Q: What is the target, and where does the antibody sit on it?

A: It is Mediator subunit 20 (mdt-20) from Caenorhabditis briggsae, part of a complex that regulates RNA polymerase II transcription. The modelled site covers a positively charged C-terminal helix, its tail, and neighbouring strands and loops. All structures and changes in binding described here are predictions, not measurements.

Q: The target sequence is: MGVSWVFEAEQTAKSVERILEGIGAELMGQFQVDVIPYNPATPSTDYATNIVMHHSKCPQSTFSICPKTDFRVSPKAVCDRGFDLILGKLAGGLVIDNAGKIEINGNEYNIHSDWTVRVGTATQGTTVKGVVVEVEYDPTVIIVQCREMMAEFIKQVFNKYHETQPEIFKITEKPERYSTLDTMWQYLQIAAKLRKKT

The starting antibody Fv is: VH: EVQLVQSGAEVKKPGATVKISCKVSGYTFTDYYMNWVQQAPGKGLEWMGWVDPEDGETDVAEKFQGRVTITADTSTDTAYMELSSLRSEDTAVYYCATDLDYWGSYFDYWGQGTTVTVSS VL: DIQMTQSPSSLSASVGDRVTITCKASQSISSYVDWYQQKPGKAPKLLIYAASSLQSGVPSRFSGSGSGTDFTFTISSLQPEDIATYYCQQSYSTPYTFGGGTKVEIK

In silico complex, binder last:
């Protein structure tokens, strides 16, 4: 797993895929990301919304974030899939909000072995909320080694989106190694914005 | 401590324009939408729209389309709501409000309100 | 647009009474309902979010329930400081819309 830059695209998923095919990207299969809110079951001053997420490229993992104002102070965990069963049994604790769930479904492409690009359509129920693109540079987990190269890749391929770096890239106190939780934070931020749109 | 501090009360004539400021402190301004809410005298609350301070994207309720401009200045951490072609029914208190829960769209922080009076 | 029909528009009750206010959404909105208290001359104050979650610092006599289209806000034992107008709001989709408000007074 490498460093990812996730962004909302203004084009349709088909348009983005046409761009990728035009530069010789190879279709590798499908991917899915789920963003699932769980709310406190009873009124309390001590509980907050828990966002439970899955990425199809990490099929053994459940990601959980209680989002605060910034990533560093947000409680977060990577668990095995047994966590999903525990959530289902927490009567009186947390309640799944199925109506608030954002699902991102689409296709994964490879470019020159080093680049993986995932293009997905985000939906809430039956409503299309937008198009999400994840650009992953596979060879490193060190942000400073690749962030300028990733911006240039995005500029060359899409001719936009490269000027707004993910928040996670700007945090100077970020741990040395990039992790899948950093990718999931980006998906959380985008899903939260998309949910608030008409 | 989170604070939303609005500009002071205004008295305007019909046809004029008003621009209300909302200065933010205590959180990262670019991370959350800023919302504006109108409350006419003796009336309920009405959502006007939001701005995303990060990129300037807005959504404005249809009732206010064409007359309202909602903006953000990230150099001063200040949001603005500008209402043009003022009418007597625009006499109201105007609030800025935000949610600091990424997933929520409820308003847990409000400005103190700005009274705009439109009279001839 | 999603309409929020709030009732009653006003009520009068005695200290210690149980007060119930309802909101009905024009379509299913899951639990995306919030409740605000507004005292004269003040900004609204969030009391309940996500239909039933109590905001930090809000007394436990305030509660909310409901899902789908029908929502209830309850003050279990009315206190003198609870004189205010209360609003529901749907936060499901833009434009976010408020109920018409319920003015609560002491007899």
């Amino acid at each position: 797993m490498g460093v990812s830059w996730v962004f909302e695209a203004e084009q349709t998923a088909k348009s983005v895929e046409r761009i990728l095919e035009g530069i010789g990207a190879e279709l590798m299969g499908q991917f899915q990301v789920d963003v699932i809110p769980y709310n406190p079951a009873t009124p309390s001053t001590d509980y907050a919304t828990n966002i439970v997420m899955h990425h199809s490229k990490c099929p053994q993992s459940t990601f959980s974030i209680c989002p605060k104002t910034d990533f560093r102070v947000s409680p977060k965990a990577v668990c095995d899939r047994g966590f999903d069963l525990i959530l289902g049994k927490l009567a009186g604790g947390l309640v799944i909000d199925n109506a608030g769930k954002i699902e991102i479904n689409g296709n994964e492409y490879n470019i020159h072995s080093d680049w993986t690009v995932r293009v997905g359509t985000a939906t809430q129920g039956t409503t299309v909320k937008g198009v999400v693109v994840e650009v992953e540079y596979d060879p490193t987990v060190i942000i400073v080694q690749c962030r300028e190269m990733m911006a240039e890749f995005i500029k060359q391929v899409f001719n936009k989106y490269h000027e707004t770096q993910p928040e996670i890239f700007k945090i100077t106190e970020k741990p040395e190694r990039y992790s899948t939780l950093d990718t999931m934070w980006q998906y959380l931020q985008i899903a939260a914005k998309l949910r608030k749109k008409t | 401590e989170v604070q939303l501090v609005q500009s002071g009360a205004e008295v305007k004539k019909p046809g004029a324009t008003v621009k209300i400021s909302c200065k933010v402190s205590g959180y990262t301004f670019t991370d959350y939408y800023m919302n504006w809410v109108q409350q006419a005298p003796g009336k309920g609350l009405e959502w006007m729209g939001w701005v995303d301070p990060e990129d300037g994207e807005t959504d404005v309720a249809e009732k206010f389309q064409g007359r309202v401009t909602i903006t953000a200045d990230t150099s001063t951490d200040t949001a603005y709501m500008e209402l043009s072609s003022l009418r007597s029914e625009d006499t109201a208190v105007y609030y800025c409000a935000t949610d600091l829960d990424y997933w929520g769209s409820y308003f847990d922080y409000w400005g103190q309100g700005t009274t705009v009076t439109v009279s001839s | 647009d999603i309409q929020m029909t709030q009732s009653p528009s006003s009520l009068s009750a005695s200290v210690g009474d149980r007060v119930t206010i309802t909101c009905k959404a024009s379509q299913s909105i899951s639990s995306y309902v919030d409740w605000y208290q507004q005292k004269p001359g003040k900004a609204p104050k969030l009391l309940i979010y996500a239909a039933s979650s109590l905001q930090s610092g809000v007394p436990s006599r305030f509660s909310g329930s409901g899902s789908g289209t029908d929502f209830t806000f309850t003050i279990s034992s009315l206190q003198p400081e609870d004189i205010a107008t209360y609003y529901c709001q749907q936060s499901y989709s833009t434009p976010y819309t408020f109920g018409g408000g319920t003015k609560v007074e002491i007899k």

Numbering is sequential along each chain, and the parent sequence is the best design so far. How does heavy-chain T98R+D101Y fare?

A: Predicted affinity falls slightly, so the parent sequence stays. Within CDR-H3, position 98 has no consistent target contact before or after, and the tyrosine, like the aspartate, only grazes the target. Heavy-chain W103 and G104 lose backbone hydrogen bonds, which may outweigh new bonds from heavy-chain D31 and W50.

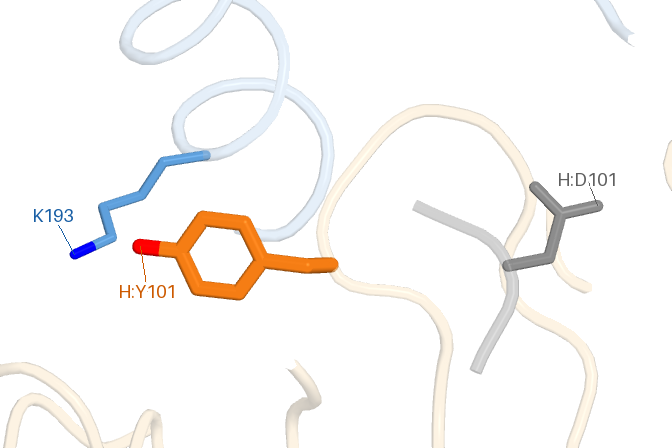
Heavy-chain D101Y near target K193, with the old binder overlaid on the new pose, the old side chain gray, the new one orange and target residues blue. Only one of the repeated predictions is pictured each time, with dashes for its possible hydrogen bonds; the text goes by what most predictions agree on, which may be fewer bonds.

Q: What about heavy-chain D52N+D101Y?

A: This candidate is a poorer predicted binder. The tyrosine now rests against target W185 and Q189, but neutralising heavy-chain D52 in CDR-H2 removes its salt bridge to target K193, a plausible cause.

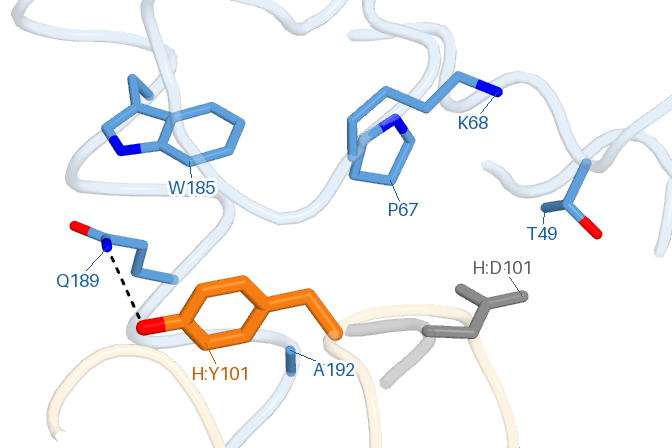
Heavy-chain D101Y with target T49, P67, K68, W185, Q189 and A192.

Q: And heavy-chain D101Y + light-chain T94E?

A: The pair is predicted to be damaging. Light-chain T94, in CDR-L3, hydrogen-bonds to target T198 in the parent sequence. Glutamate might disrupt that, but the new pose is too uncertain to tell.

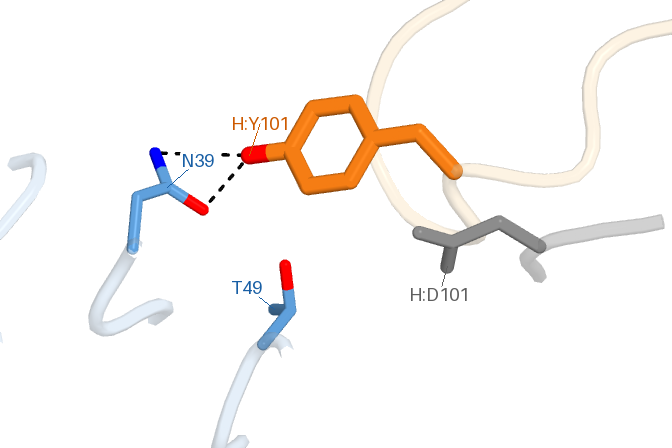
Heavy-chain D101Y with target N39 and T49.

Q: What happens with heavy-chain D101Y+S105D?

A: Predicted affinity falls. The original CDR-H3 serine hydrogen-bonds to target R195. Aspartate could in principle pair with that arginine, but this candidate cannot be placed reliably, so its contacts offer no explanation.

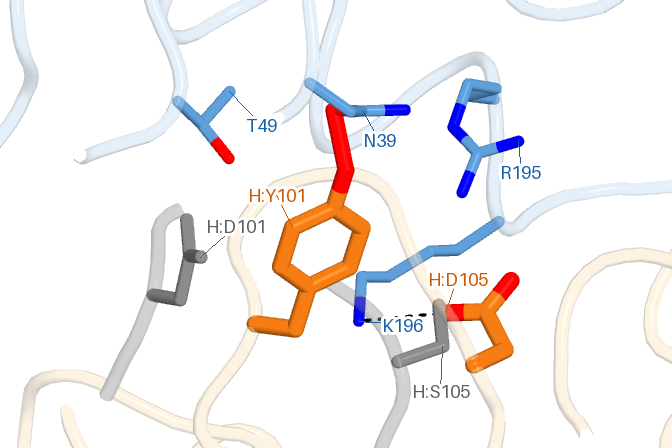
Heavy-chain D101Y+S105D with target N39, T49, R195 and K196.

Q: How about heavy-chain L100E+D101Y?

A: It is a poorer predicted binder, and the starting design remains the parent sequence. The CDR-H3 leucine has no lasting target contact to lose, and an unreliable new pose leaves the cause open.

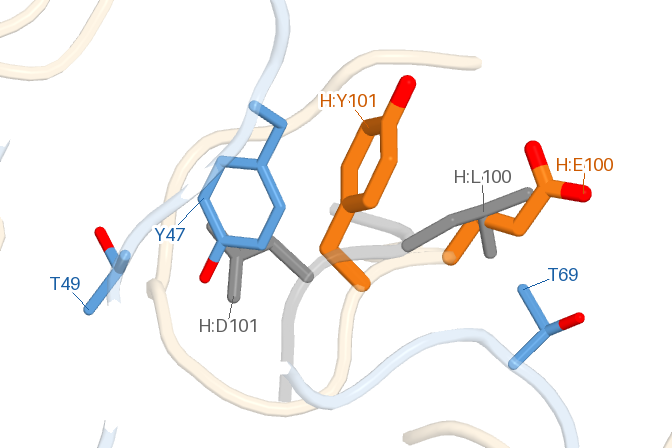
Heavy-chain L100E+D101Y with target Y47, T49 and T69.

Q: What does heavy-chain T98R+D101P + light-chain S93D do?

A: It is predicted to be advantageous and becomes the parent sequence. Light-chain D93 forms a salt bridge to target K129, where serine had no regular partner. Heavy-chain P101 only brushes target K196, and heavy-chain R98 makes no consistent contact. In CDR-H2, heavy-chain W50 gains packing and a hydrogen bond with target K196, while heavy-chain D55 pairs with target K193. Better charge matching may help, but no swap is isolated.

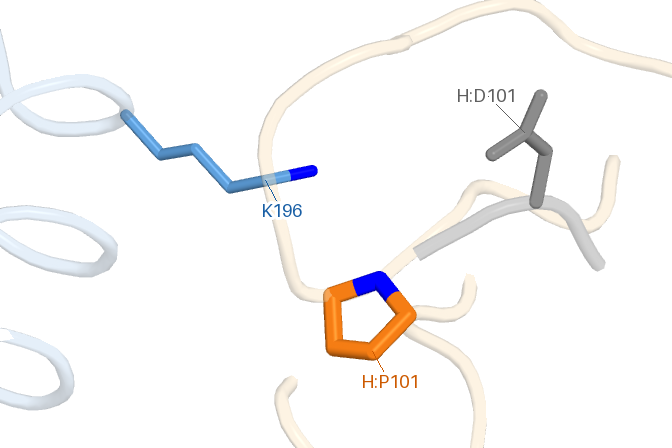
Heavy-chain D101P near target K196, with the old binder overlaid on the new pose.

Q: From there, what about heavy-chain R98T+P101Y?

A: Predicted affinity falls, so arginine and proline stay. Heavy-chain position 98 still has no stable partner, and the tyrosine merely skims target P67 and K196. Neighbouring heavy-chain L100 and W103 lose hydrogen bonds, suggesting an indirect effect on how CDR-H3 sits.

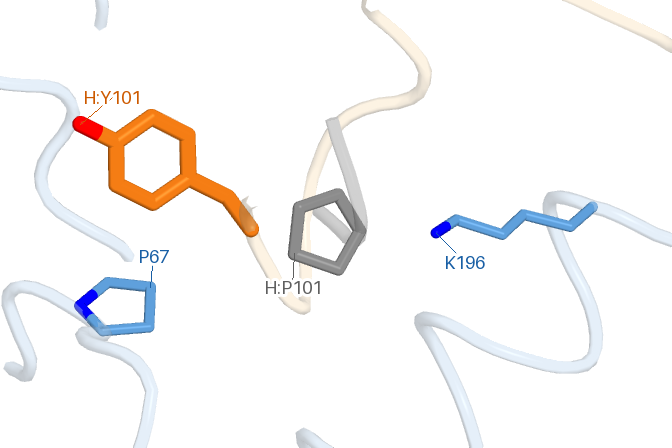
Heavy-chain P101Y with target P67 and K196.

Q: And heavy-chain Y33D+Y102W + light-chain S53V+S91Y?

A: These swaps are predicted to be tolerated, with about the same binding, and are not kept. Heavy-chain position 33, in CDR-H1, trades packing against target K196 for a salt bridge. The larger CDR-H3 ring retains target P67 and L188 and adds W185, Q189 and A192. Light-chain V53 rests against target T45, and the light-chain Y91 backbone bonds to target R195. Losses elsewhere, including heavy-chain L100's hydrogen bond, may offset these additions.

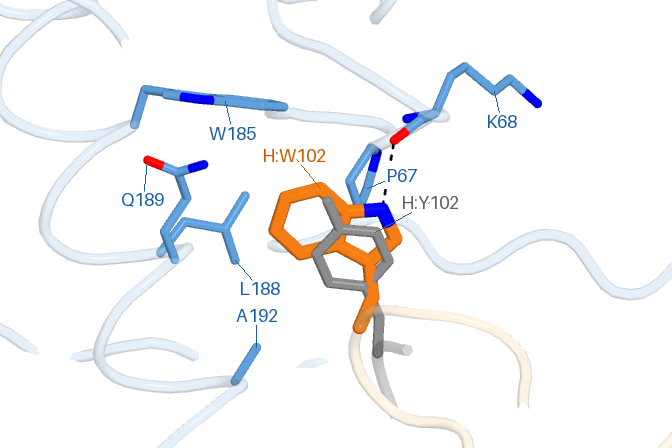
Heavy-chain Y102W with target P67, K68, W185, L188, Q189 and A192.

Q: How does heavy-chain P101W + light-chain Y32K+T94S compare?

A: Predicted affinity is essentially unchanged, and the parent sequence stays. The pose shifts, with light-chain position 32 in CDR-L1 exchanging its contacts at target D97, G100 and R195 for hydrogen bonds to target N39 and T49. Light-chain S94 keeps a bond to target T198 but loses threonine's packing against target K196. The new tryptophan makes only glancing contact.

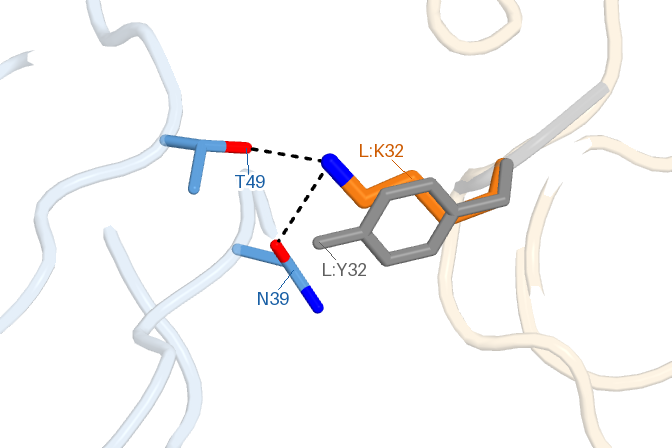
Light-chain Y32K with target N39 and T49, with the old binder overlaid on the new pose.

Q: What about heavy-chain E54R+P101Y+S105D + light-chain D93E?

A: Predicted affinity rises greatly, and all four swaps carry forward. Heavy-chain D105 replaces serine's hydrogen bond to target K196 with salt bridges to both R195 and K196. The other new side chains scarcely reach the target, and light-chain E93 gives up the bridge to target K129. Heavy-chain D31 and light-chain Y96 gain hydrogen bonds.

An acid meeting two adjacent positive charges is an appealing explanation. However, heavy-chain Y101 and D105 together are predicted to be damaging in the starting design, so any benefit appears to depend on the surrounding sequence.

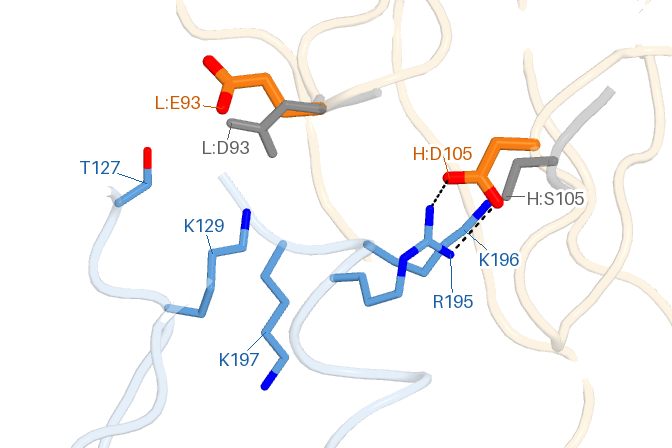
Heavy-chain S105D + light-chain D93E with target T127, K129, R195, K196 and K197.

Q: What comes of heavy-chain V60Y+G104S?

A: This candidate is a slightly better predicted binder and becomes the parent sequence. The CDR-H3 serine lightly touches target Y47 and T49, where glycine had no consistent contact. Framework position 60 has no regular target partner either way. These contacts do not clearly explain the gain.

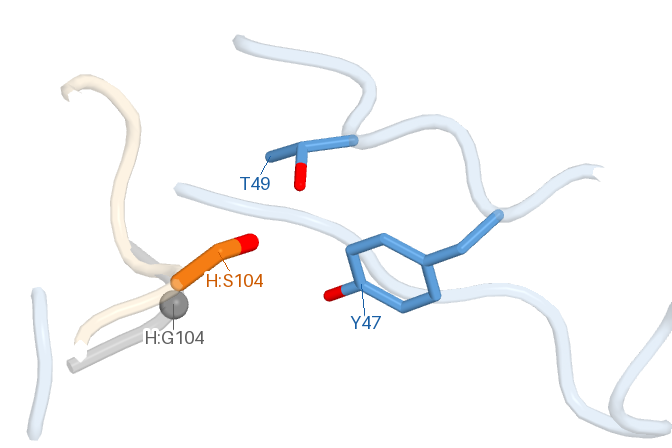
Heavy-chain G104S with target Y47 and T49.

Q: And heavy-chain L100R+Y101P+Y106W?

A: Predicted affinity rises a little, and these CDR-H3 swaps are kept. The tryptophan lies against target Y47, which the smaller tyrosine hardly reached, and heavy-chain R54 gains a hydrogen bond to the target T69 backbone. Heavy-chain positions 100 and 101 remain marginal contacts. Aromatic packing may account for the gain, though a change in loop shape could contribute.

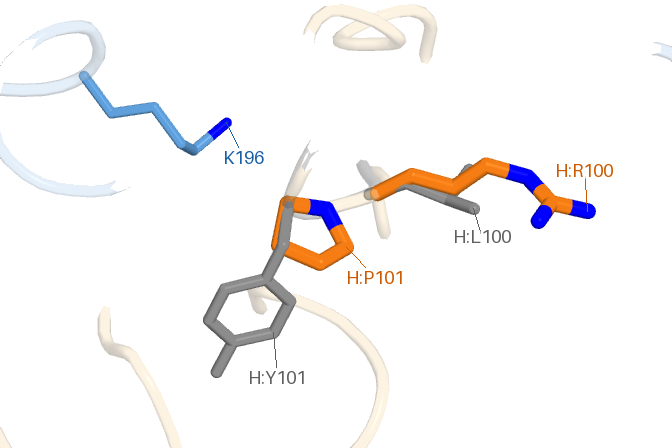
Heavy-chain L100R+Y101P near target K196.

Q: How does heavy-chain P101T+W106Y + light-chain E93D fare?

A: The combination is predicted to be damaging and is dropped. Light-chain D93 restores the salt bridge to target K129, but heavy-chain position 106 and light-chain Y49 both lose their packing with target Y47. The threonine also loses proline's faint contacts. The regained bridge apparently cannot compensate.

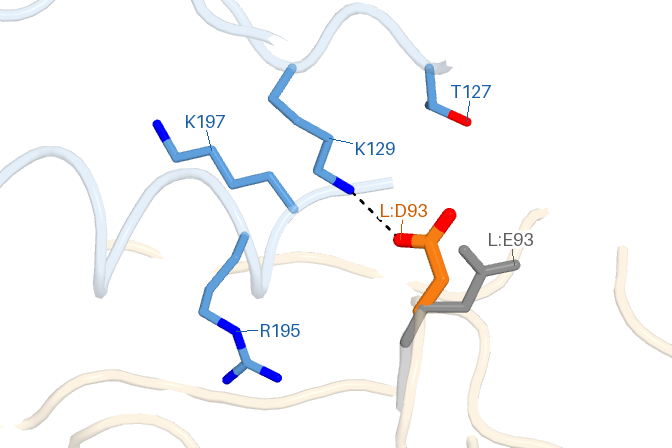
Light-chain E93D with target T127, K129, R195 and K197.

Q: What does heavy-chain D99Y do alone?

A: Predicted affinity falls, so the CDR-H3 aspartate stays. Tyrosine replaces its salt bridge to target K196 with packing, while heavy-chain Y33 loses its packing against target K193 and K196, and heavy-chain W50 loses a hydrogen bond. This single swap suggests that a small acid suits the spot better than a bulky neutral ring.

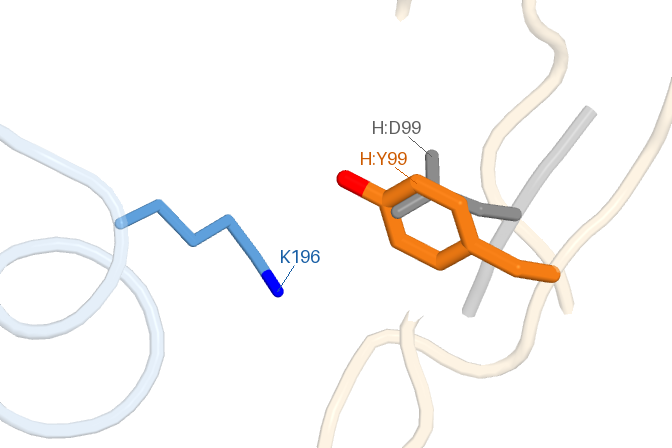
Heavy-chain D99Y near target K196.

Q: And heavy-chain S104Y+W106Y + light-chain E93D?

A: It is a far poorer predicted binder and is not kept. Heavy-chain Y104 engages target N39, T49 and D97, well beyond serine's light touch, and light-chain D93 again pairs with target K129. Yet heavy-chain position 106 loses target Y47, and heavy-chain D31 and R54 lose their bonds to target T69. The other two swaps also appear in the milder loss with heavy-chain P101T, so bulk at position 104 may be unsettling the interface.

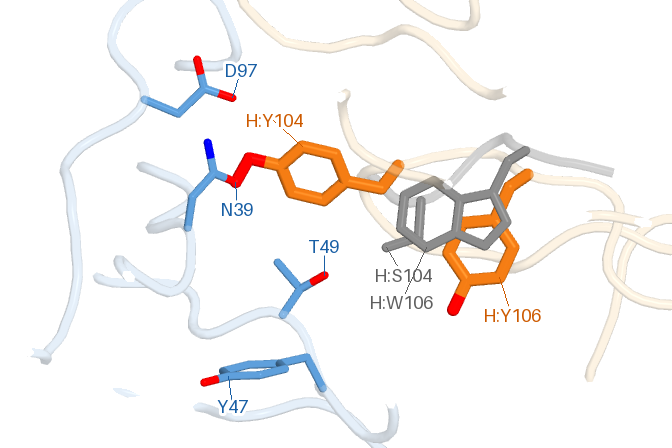
Heavy-chain S104Y+W106Y with target N39, Y47, T49 and D97.

Q: Which design comes out best overall?

A: The one carrying heavy-chain E54R+V60Y+T98R+L100R+D101P+G104S+S105D+Y106W + light-chain S93E. It is a far better predicted binder than the start, with a confidently modelled interface.

Its sequence is: VH: EVQLVQSGAEVKKPGATVKISCKVSGYTFTDYYMNWVQQAPGKGLEWMGWVDPRDGETDYAEKFQGRVTITADTSTDTAYMELSSLRSEDTAVYYCARDRPYWSDWFDYWGQGTTVTVSS VL: DIQMTQSPSSLSASVGDRVTITCKASQSISSYVDWYQQKPGKAPKLLIYAASSLQSGVPSRFSGSGSGTDFTFTISSLQPEDIATYYCQQSYETPYTFGGGTKVEIK

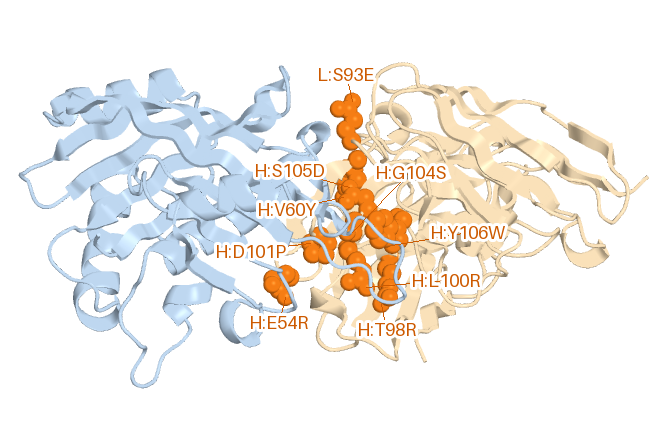
The whole final complex, with the target pale blue, the binder pale orange and side chains that differ from the start as orange spheres.

Q: What does this target want from a binder?

A: The predictions favor acids facing its basic C-terminus. Heavy-chain D52, D55 and E57 surround target K193, heavy-chain D99 pairs with target K196, and, in a suitable background, heavy-chain D105 bridges target R195 and K196.

They also favor aromatic rings around those charges. Heavy-chain W103 covers a largely hydrophobic patch including target V35, P37, I51 and L188, heavy-chain Y102 lies against target P67 and Q189, and heavy-chain W106 and light-chain Y49 meet target Y47. Light-chain Y32 and T94 supply hydrogen bonds to target D97 and T198, respectively.

They disfavor replacing heavy-chain D99 with tyrosine and, less certainly because the swaps come in groups, neutralising heavy-chain D52, putting a large ring at heavy-chain position 104 or shrinking heavy-chain W106. A new contact is worth judging against what the rest of the interface gives up for it.